# Designing a minibinder around a tryptophan

A tryptophan, with its broad two-ring side chain, sits on a helix of our target, an AlpA family phage regulatory protein from Bradyrhizobium. The site around it mixes nonpolar and charged residues and extends onto nearby strands and loops.

The target sequence: MIEASEHVEDELAKSASTKSGPRRMLNEAQVLAIVPVSPVTLWRMEKTGRFPRGSVITPNRKVWFEDEVIAWQNEINGRARGRPNHPSGSKS

The starting minibinder, 86 residues long: PPPGFKKINGGYSEEVQDKILDLAFEEFKKRFKEKGIPVDHEYEYKYLWLLIVEEFHKEYGLTDKETDRLFERLTRKAKKYIKSLQ

Backbone model:
Amino acid sequence: MIEASEHVEDELAKSASTKSGPRRMLNEAQVLAIVPVSPVTLWRMEKTGRFPRGSVITPNRKVWFEDEVIAWQNEINGRARGRPNHPSGSKS
Amino acid sequence: PPPGFKKINGGYSEEVQDKILDLAFEEFKKRFKEKGIPVDHEYEYKYLWLLIVEEFHKEYGLTDKETDRLFERLTRKAKKYIKSLQ
Repeated sequence: MIEASEHVEDELAKSASTKSGPRRMLNEAQVLAIVPVSPVTLWRMEKTGRFPRGSVITPNRKVWFEDEVIAWQNEINGRARGRPNHPSGSKS
Repeated sequence: PPPGFKKINGGYSEEVQDKILDLAFEEFKKRFKEKGIPVDHEYEYKYLWLLIVEEFHKEYGLTDKETDRLFERLTRKAKKYIKSLQ
């Protein structure tokens, strides 16, 4: 039985949107496993601002922050559910 | 697109796709040499062939399937070429 405690819910939401420890990085294969598109499509989405920008951390390694990918997924879900307007700017 | 590059049922024939690949690979070799990209900088030259694939997608009106195939085939040819330089 769940008691009427709202704090657990708030802690989880804050953790999902706020840095609470080391930020996990994903490589291209891990991103493509989460976002089922071709590599060319992923690159297009990145270039056009429709997906978070990756960072080349060594000449042979490109990574994305997991929290940014999760945030992108949440935005896509909100948009797909028929919101009439773009969310007001993510920050001013 | 250049003359003689005609689509069949909304896509290019295998023969035409082979020609498009050859053109894309020649362009990759040209730009790879011009930019002086080190052979061990994978994401730098991968970016180059992604850029070329996108340009050819637009120029030839490739379908998404044709574009993905071009990317895969160019990747193999480019990696083989770069390996031959080592």

The binder's second helix runs past that tryptophan, W43, while its third helix meets the target from S38 to R44. Each round mutates the best design so far, called the parent. All structures and outcomes here are computed, and none has been confirmed by experiment.

## Round 1: E42N, L50F, H57Y

Introducing E42N, L50F and H57Y into the binder leaves its predicted affinity about the same. All three lie on helix 2. N42 adds hydrogen bonds to target N60, and the larger F50 reaches target P39 as well as V40 and W43. Y57 still rests against target R44 but loses histidine's hydrogen bond to it. Gains and losses may cancel, and the parent stays.

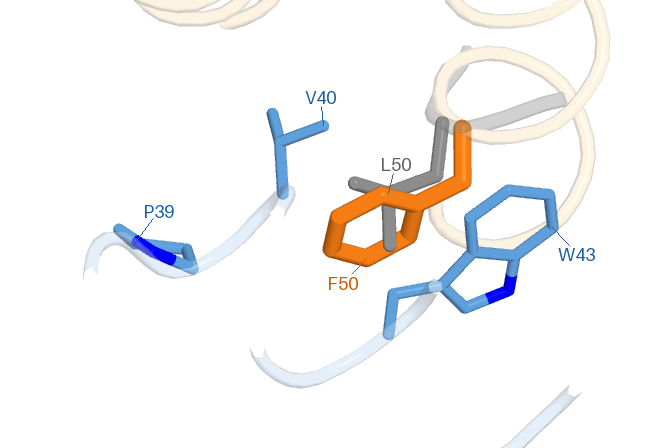
L50F beside target P39, V40 and W43, with the old side chain gray, the new one orange and target residues blue. Only one of the repeated predictions is pictured each time, with dashes for its possible hydrogen bonds; the discussion ignores those that don't recur across predictions.

## Round 2: H41F

Given H41F, binding is expected to be essentially unaltered. This binder loop position leans on target P59 with either ring, which suggests that histidine's polar nitrogens add little here. The mutation is dropped.

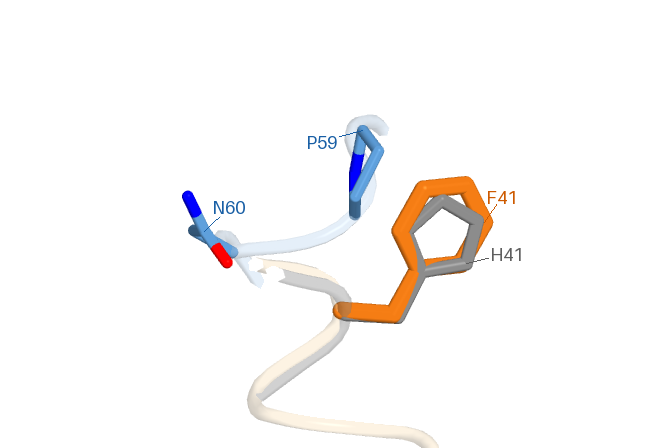
H41F beside target P59 and N60.

## Round 3: E42Y

For E42Y, the prediction is improved binding relative to the parent. At the start of helix 2, tyrosine keeps the main-chain hydrogen bond with target P59 and the packing against N60, and gains a backbone hydrogen bond to N60. The ring may help seat this end of the helix against the target's loop. E42Y is carried forward.

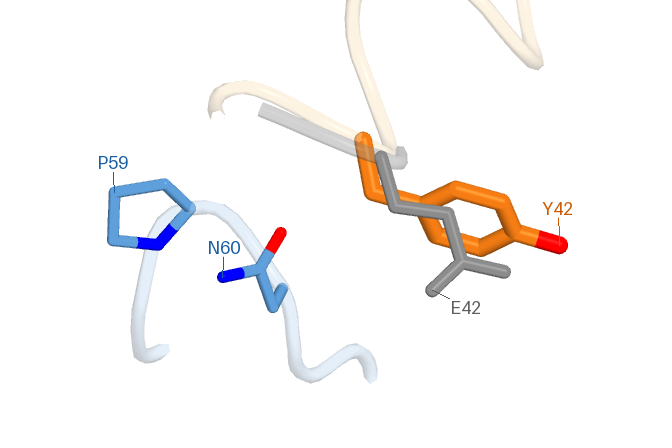
E42Y beside target P59 and N60.

## Round 4: K46L, E54G, D68E

Introducing K46L, E54G and D68E sharply decreases predicted affinity. In the parent, K46 and E54 form salt bridges with target E28 and R44, respectively, E54 also lies against W43, and D68 hydrogen bonds to target S38. The variant cannot be placed reliably on the target. Losing two charge pairs is a plausible cause, though no single mutation can be blamed. The parent stays.

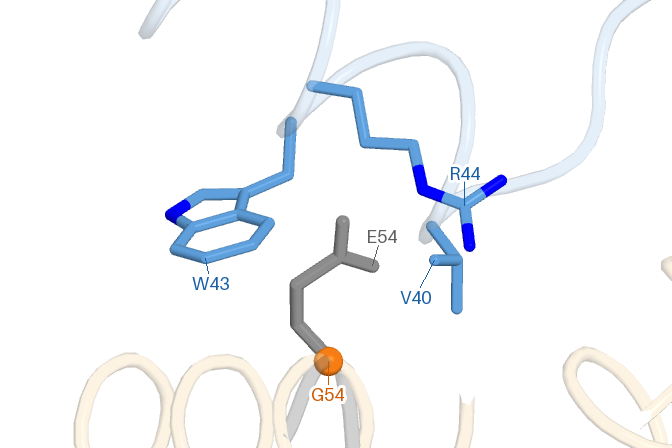
E54G, with the variant laid onto the parent's pose, near target V40, W43 and R44.

## Round 5: D68N

With D68N, the model expects diminished binding. On helix 3, asparagine keeps the hydrogen bond to target S38 but loses aspartate's packing against it. The two side chains are nearly the same size, so the negative charge may make a better partner for the serine hydroxyl. D68 stays.

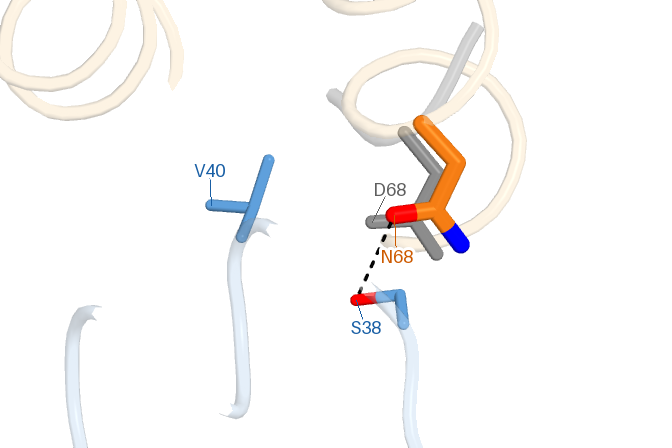
D68N beside target S38 and V40.

## Round 6: L51V

For L51V, predicted binding is about level with the parent. Both leucine and the shorter valine touch target W43 from helix 2, so the extra reach seems to matter little. The parent keeps L51.

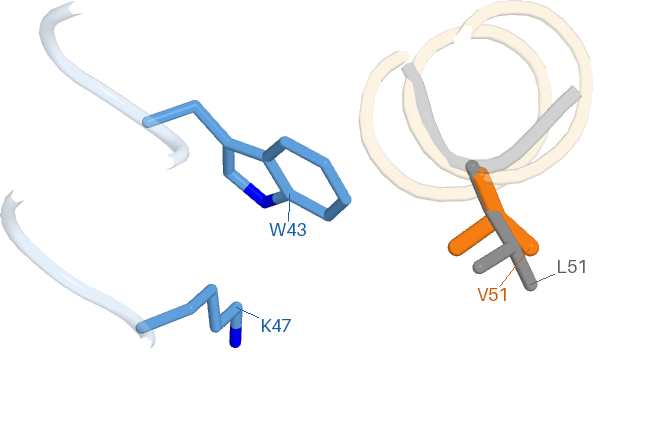
L51V beside target W43 and K47.

## Round 7: D40E, W49R, H57Y

Introducing D40E, W49R and H57Y increases predicted affinity. In the binder's loop, E40 gives up a backbone hydrogen bond to target N60 and now only grazes it. Position 49 on helix 2 has no consistent target contact before or after, and Y57 exchanges a hydrogen bond to target R44 for packing against it.

Aromatic rings often pair well with arginine, but H57Y also appears in the neutral first round, and these contacts do not clearly explain the gain. All three mutations join the parent.

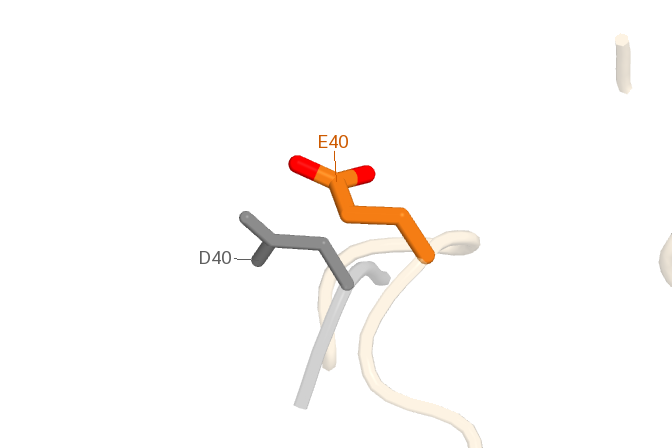
D40E, with no target residue close enough to draw.

## Round 8: E54I

Given E54I, binding is expected to be greatly diminished. The binder's glutamate lies against target W43 and R44 and forms a salt bridge with the arginine. With isoleucine, no dependable binding pose emerges. A branched hydrocarbon could offer packing but cannot pair with a positive charge, which probably explains the loss. E54 stays.

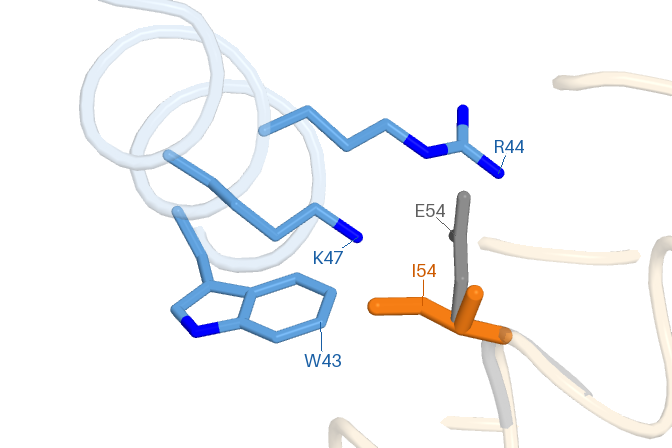
E54I, overlaid on the parent's pose, near target W43, R44 and K47.

## Round 9: L50V, L51M, E54K

For L50V, L51M and E54K together, the prediction is far weaker binding. Both parent leucines touch target W43, and L50 also covers V40. The variant reshapes that packing and reverses the charge facing target R44, and its position on the target becomes uncertain. The charge reversal is a natural suspect, but this round cannot separate the three. None is kept.

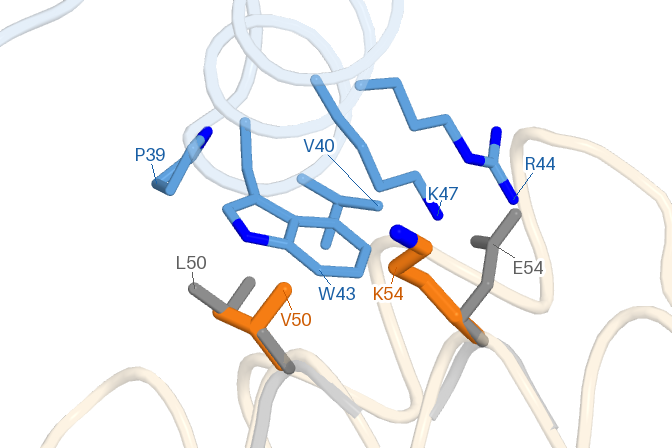
E54K and L50V, overlaid on the parent's pose, near target P39, V40, W43, R44 and K47.

## Round 10: L50E

Introducing L50E greatly decreases predicted affinity. Leucine covers a nonpolar patch formed by target V40 and W43, whereas the glutamate variant finds no convincing fit. Burying a carboxylate there would probably strip away its water without supplying a partner. L50 stays.

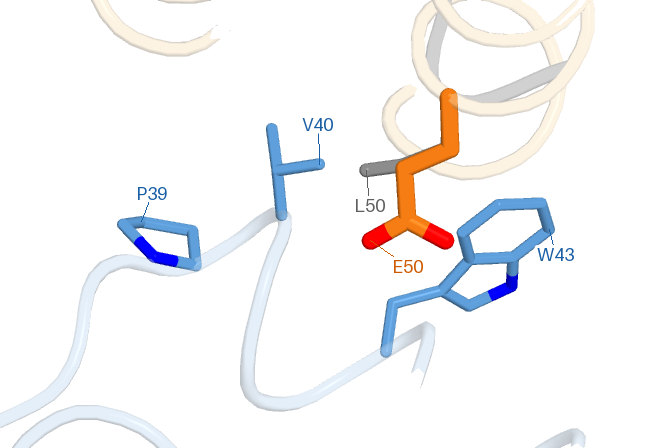
L50E, overlaid on the parent's pose, near target P39, V40 and W43.

## Round 11: E54K

With E54K alone, the model expects much weaker binding. Lysine puts a positive charge where glutamate pairs with target R44, and again the complex cannot be modelled with confidence. This mutation is therefore enough for a loss like that in round 9. Since uncharged isoleucine also fares badly, the missing salt bridge is a likelier common cause than repulsion alone. The parent stays.

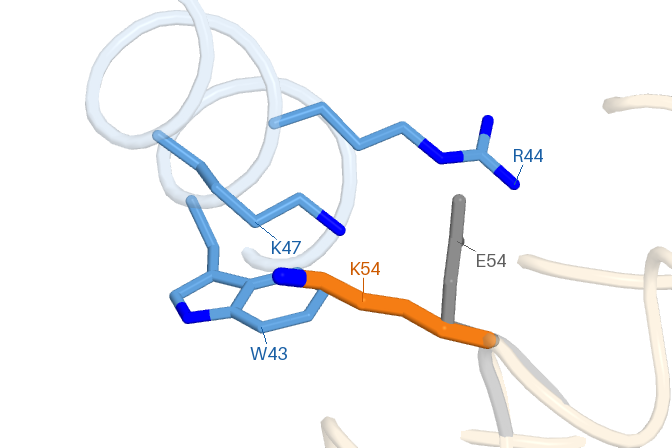
E54K, overlaid on the parent's pose, near target W43, R44 and K47.

## Round 12: E40D, E44I, D68S

For E40D, E44I and D68S, predicted binding falls far below the parent's. Beforehand, binder E40 and E44 only brush target N60 and P59, respectively, while D68 packs and hydrogen bonds with target S38. Afterward there is no reliable pose to inspect. Round 5 casts suspicion on D68S, but E44I on helix 2 is not tested alone and could contribute. All three are discarded.

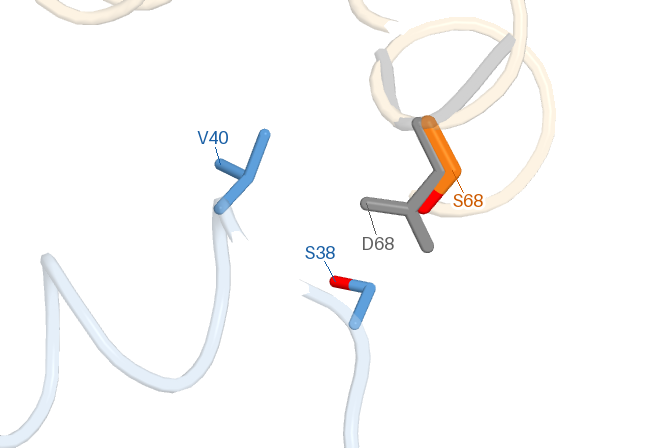
D68S, overlaid on the parent's pose, near target S38 and V40.

## Round 13: R69K

Introducing R69K increases the binder's predicted affinity. This helix 3 position keeps its positive charge, and neither side chain makes a lasting contact with the target, so the contacts do not explain the improvement. R69K is carried forward.

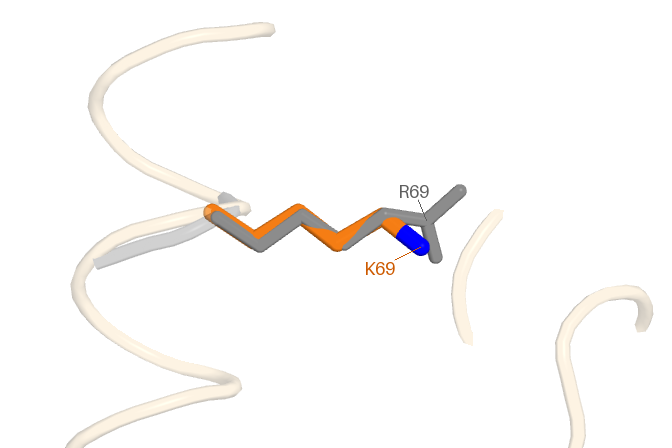
R69K, with no target residue close enough to draw.

## Round 14: Y47M

Given Y47M, binding is expected to weaken. Methionine still meets target W43 from helix 2. Elsewhere, binder E54 gains packing against target R44, while binder F71 loses touch with target P39. A flexible chain may match the tryptophan less well than tyrosine's flat ring, and it also lacks the hydroxyl. Y47 stays.

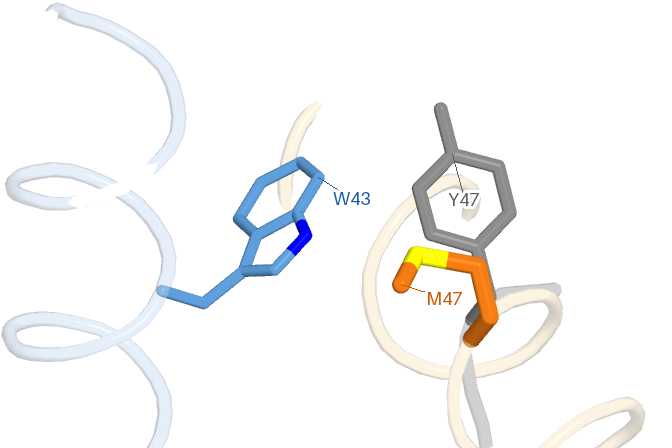
Y47M beside target W43.

## Round 15: K46R

For K46R, the prediction is weakened binding relative to the parent. Both side chains form a salt bridge from helix 2 to target E28, so the contacts leave the difference unexplained. Arginine's bulkier tip may simply fit less comfortably. K46 stays.

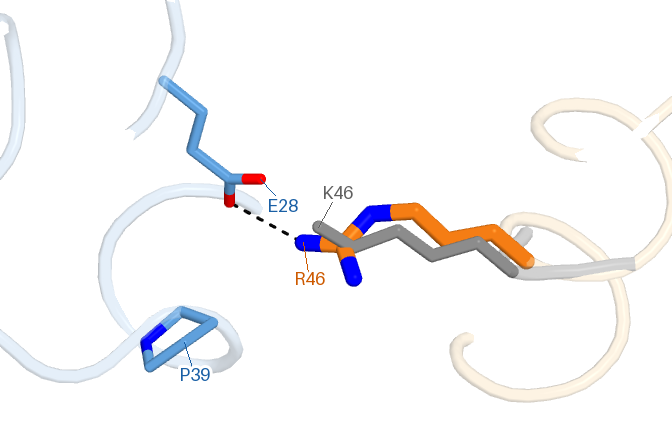
K46R beside target E28 and P39.

## Round 16: Y47F

Introducing Y47F decreases predicted affinity. The ring still lies against target W43, and binder E54 again picks up packing against target R44. Phenylalanine and methionine both preserve the tryptophan contact and both lack a hydroxyl, which points to that group as part of tyrosine's advantage. The parent is unchanged.

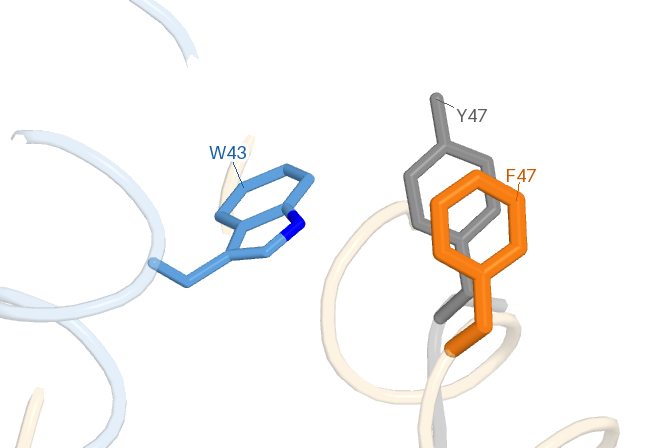
Y47F beside target W43.

## Round 17: E40N, Y45A, L51E

With E40N, Y45A and L51E, the model expects improved binding. Binder N40 replaces glancing contacts at target P59 and N60 with a backbone hydrogen bond to N60. Binder Y42 also regains its backbone hydrogen bond to N60, which has lapsed in the parent. On helix 2, position 45 has no regular target contact in either form, and E51 only skims target W43, where leucine packs against it.

A better fit along the target's loop may account for the gain, though the mutations are not tested separately. All three are kept.

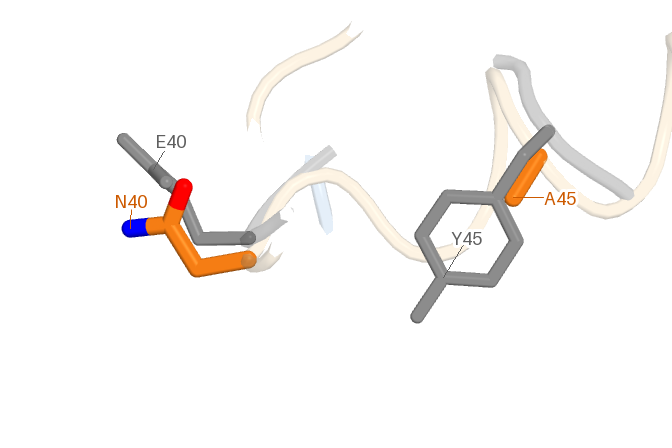
E40N and Y45A, with no target residue close enough to draw.

## What this target wants

Round 17 gives the best design overall: PPPGFKKINGGYSEEVQDKILDLAFEEFKKRFKEKGIPVNHYYEAKYLRLEIVEEFYKEYGLTDKETDKLFERLTRKAKKYIKSLQ

Relative to the start, it carries D40N, E42Y, Y45A, W49R, L51E, H57Y and R69K. Its predicted binding is far better, and its interface is modelled with confidence.

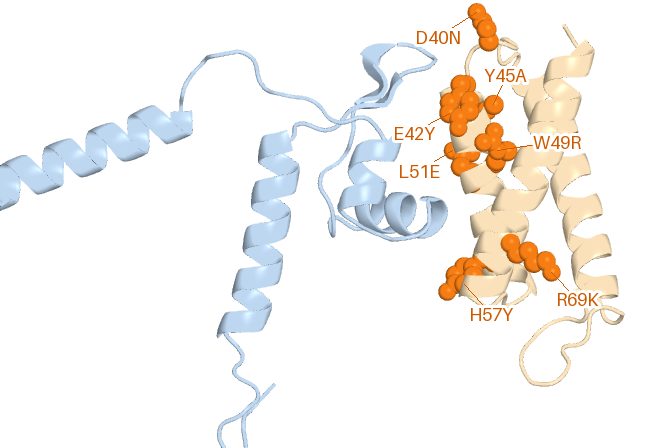
The final complex, with the target pale blue, the binder pale orange and side chains that differ from the start as orange spheres.

The predictions favor nonpolar cover for target V40 and W43. Binder position 50 suits leucine, and phenylalanine appears tolerated, while F71 adds contact with V40. Position 47 prefers tyrosine, which in the final model touches target W43 and V56 and hydrogen bonds to K62, a possible role for its hydroxyl. Position 51 is more forgiving.

Around that patch, the favored binder residues are polar partners: E54 for target R44, K46 for target E28 and D68 for target S38. Binder D64 adds a second salt bridge to R44, and Y57 rests against the same arginine.

At the target's P59 and N60 loop, the predictions favor backbone hydrogen bonds supported by rings, with histidine or phenylalanine at binder position 41 and tyrosine at 42. Binder Y43 spans this region and hydrogen bonds to target E28, although no round tests it.

The clearest things to avoid are losing the glutamate at binder position 54 and placing one at 50. Even the conservative swaps K46R, Y47F and D68N lower predicted affinity, so at those positions a similar side chain is not enough.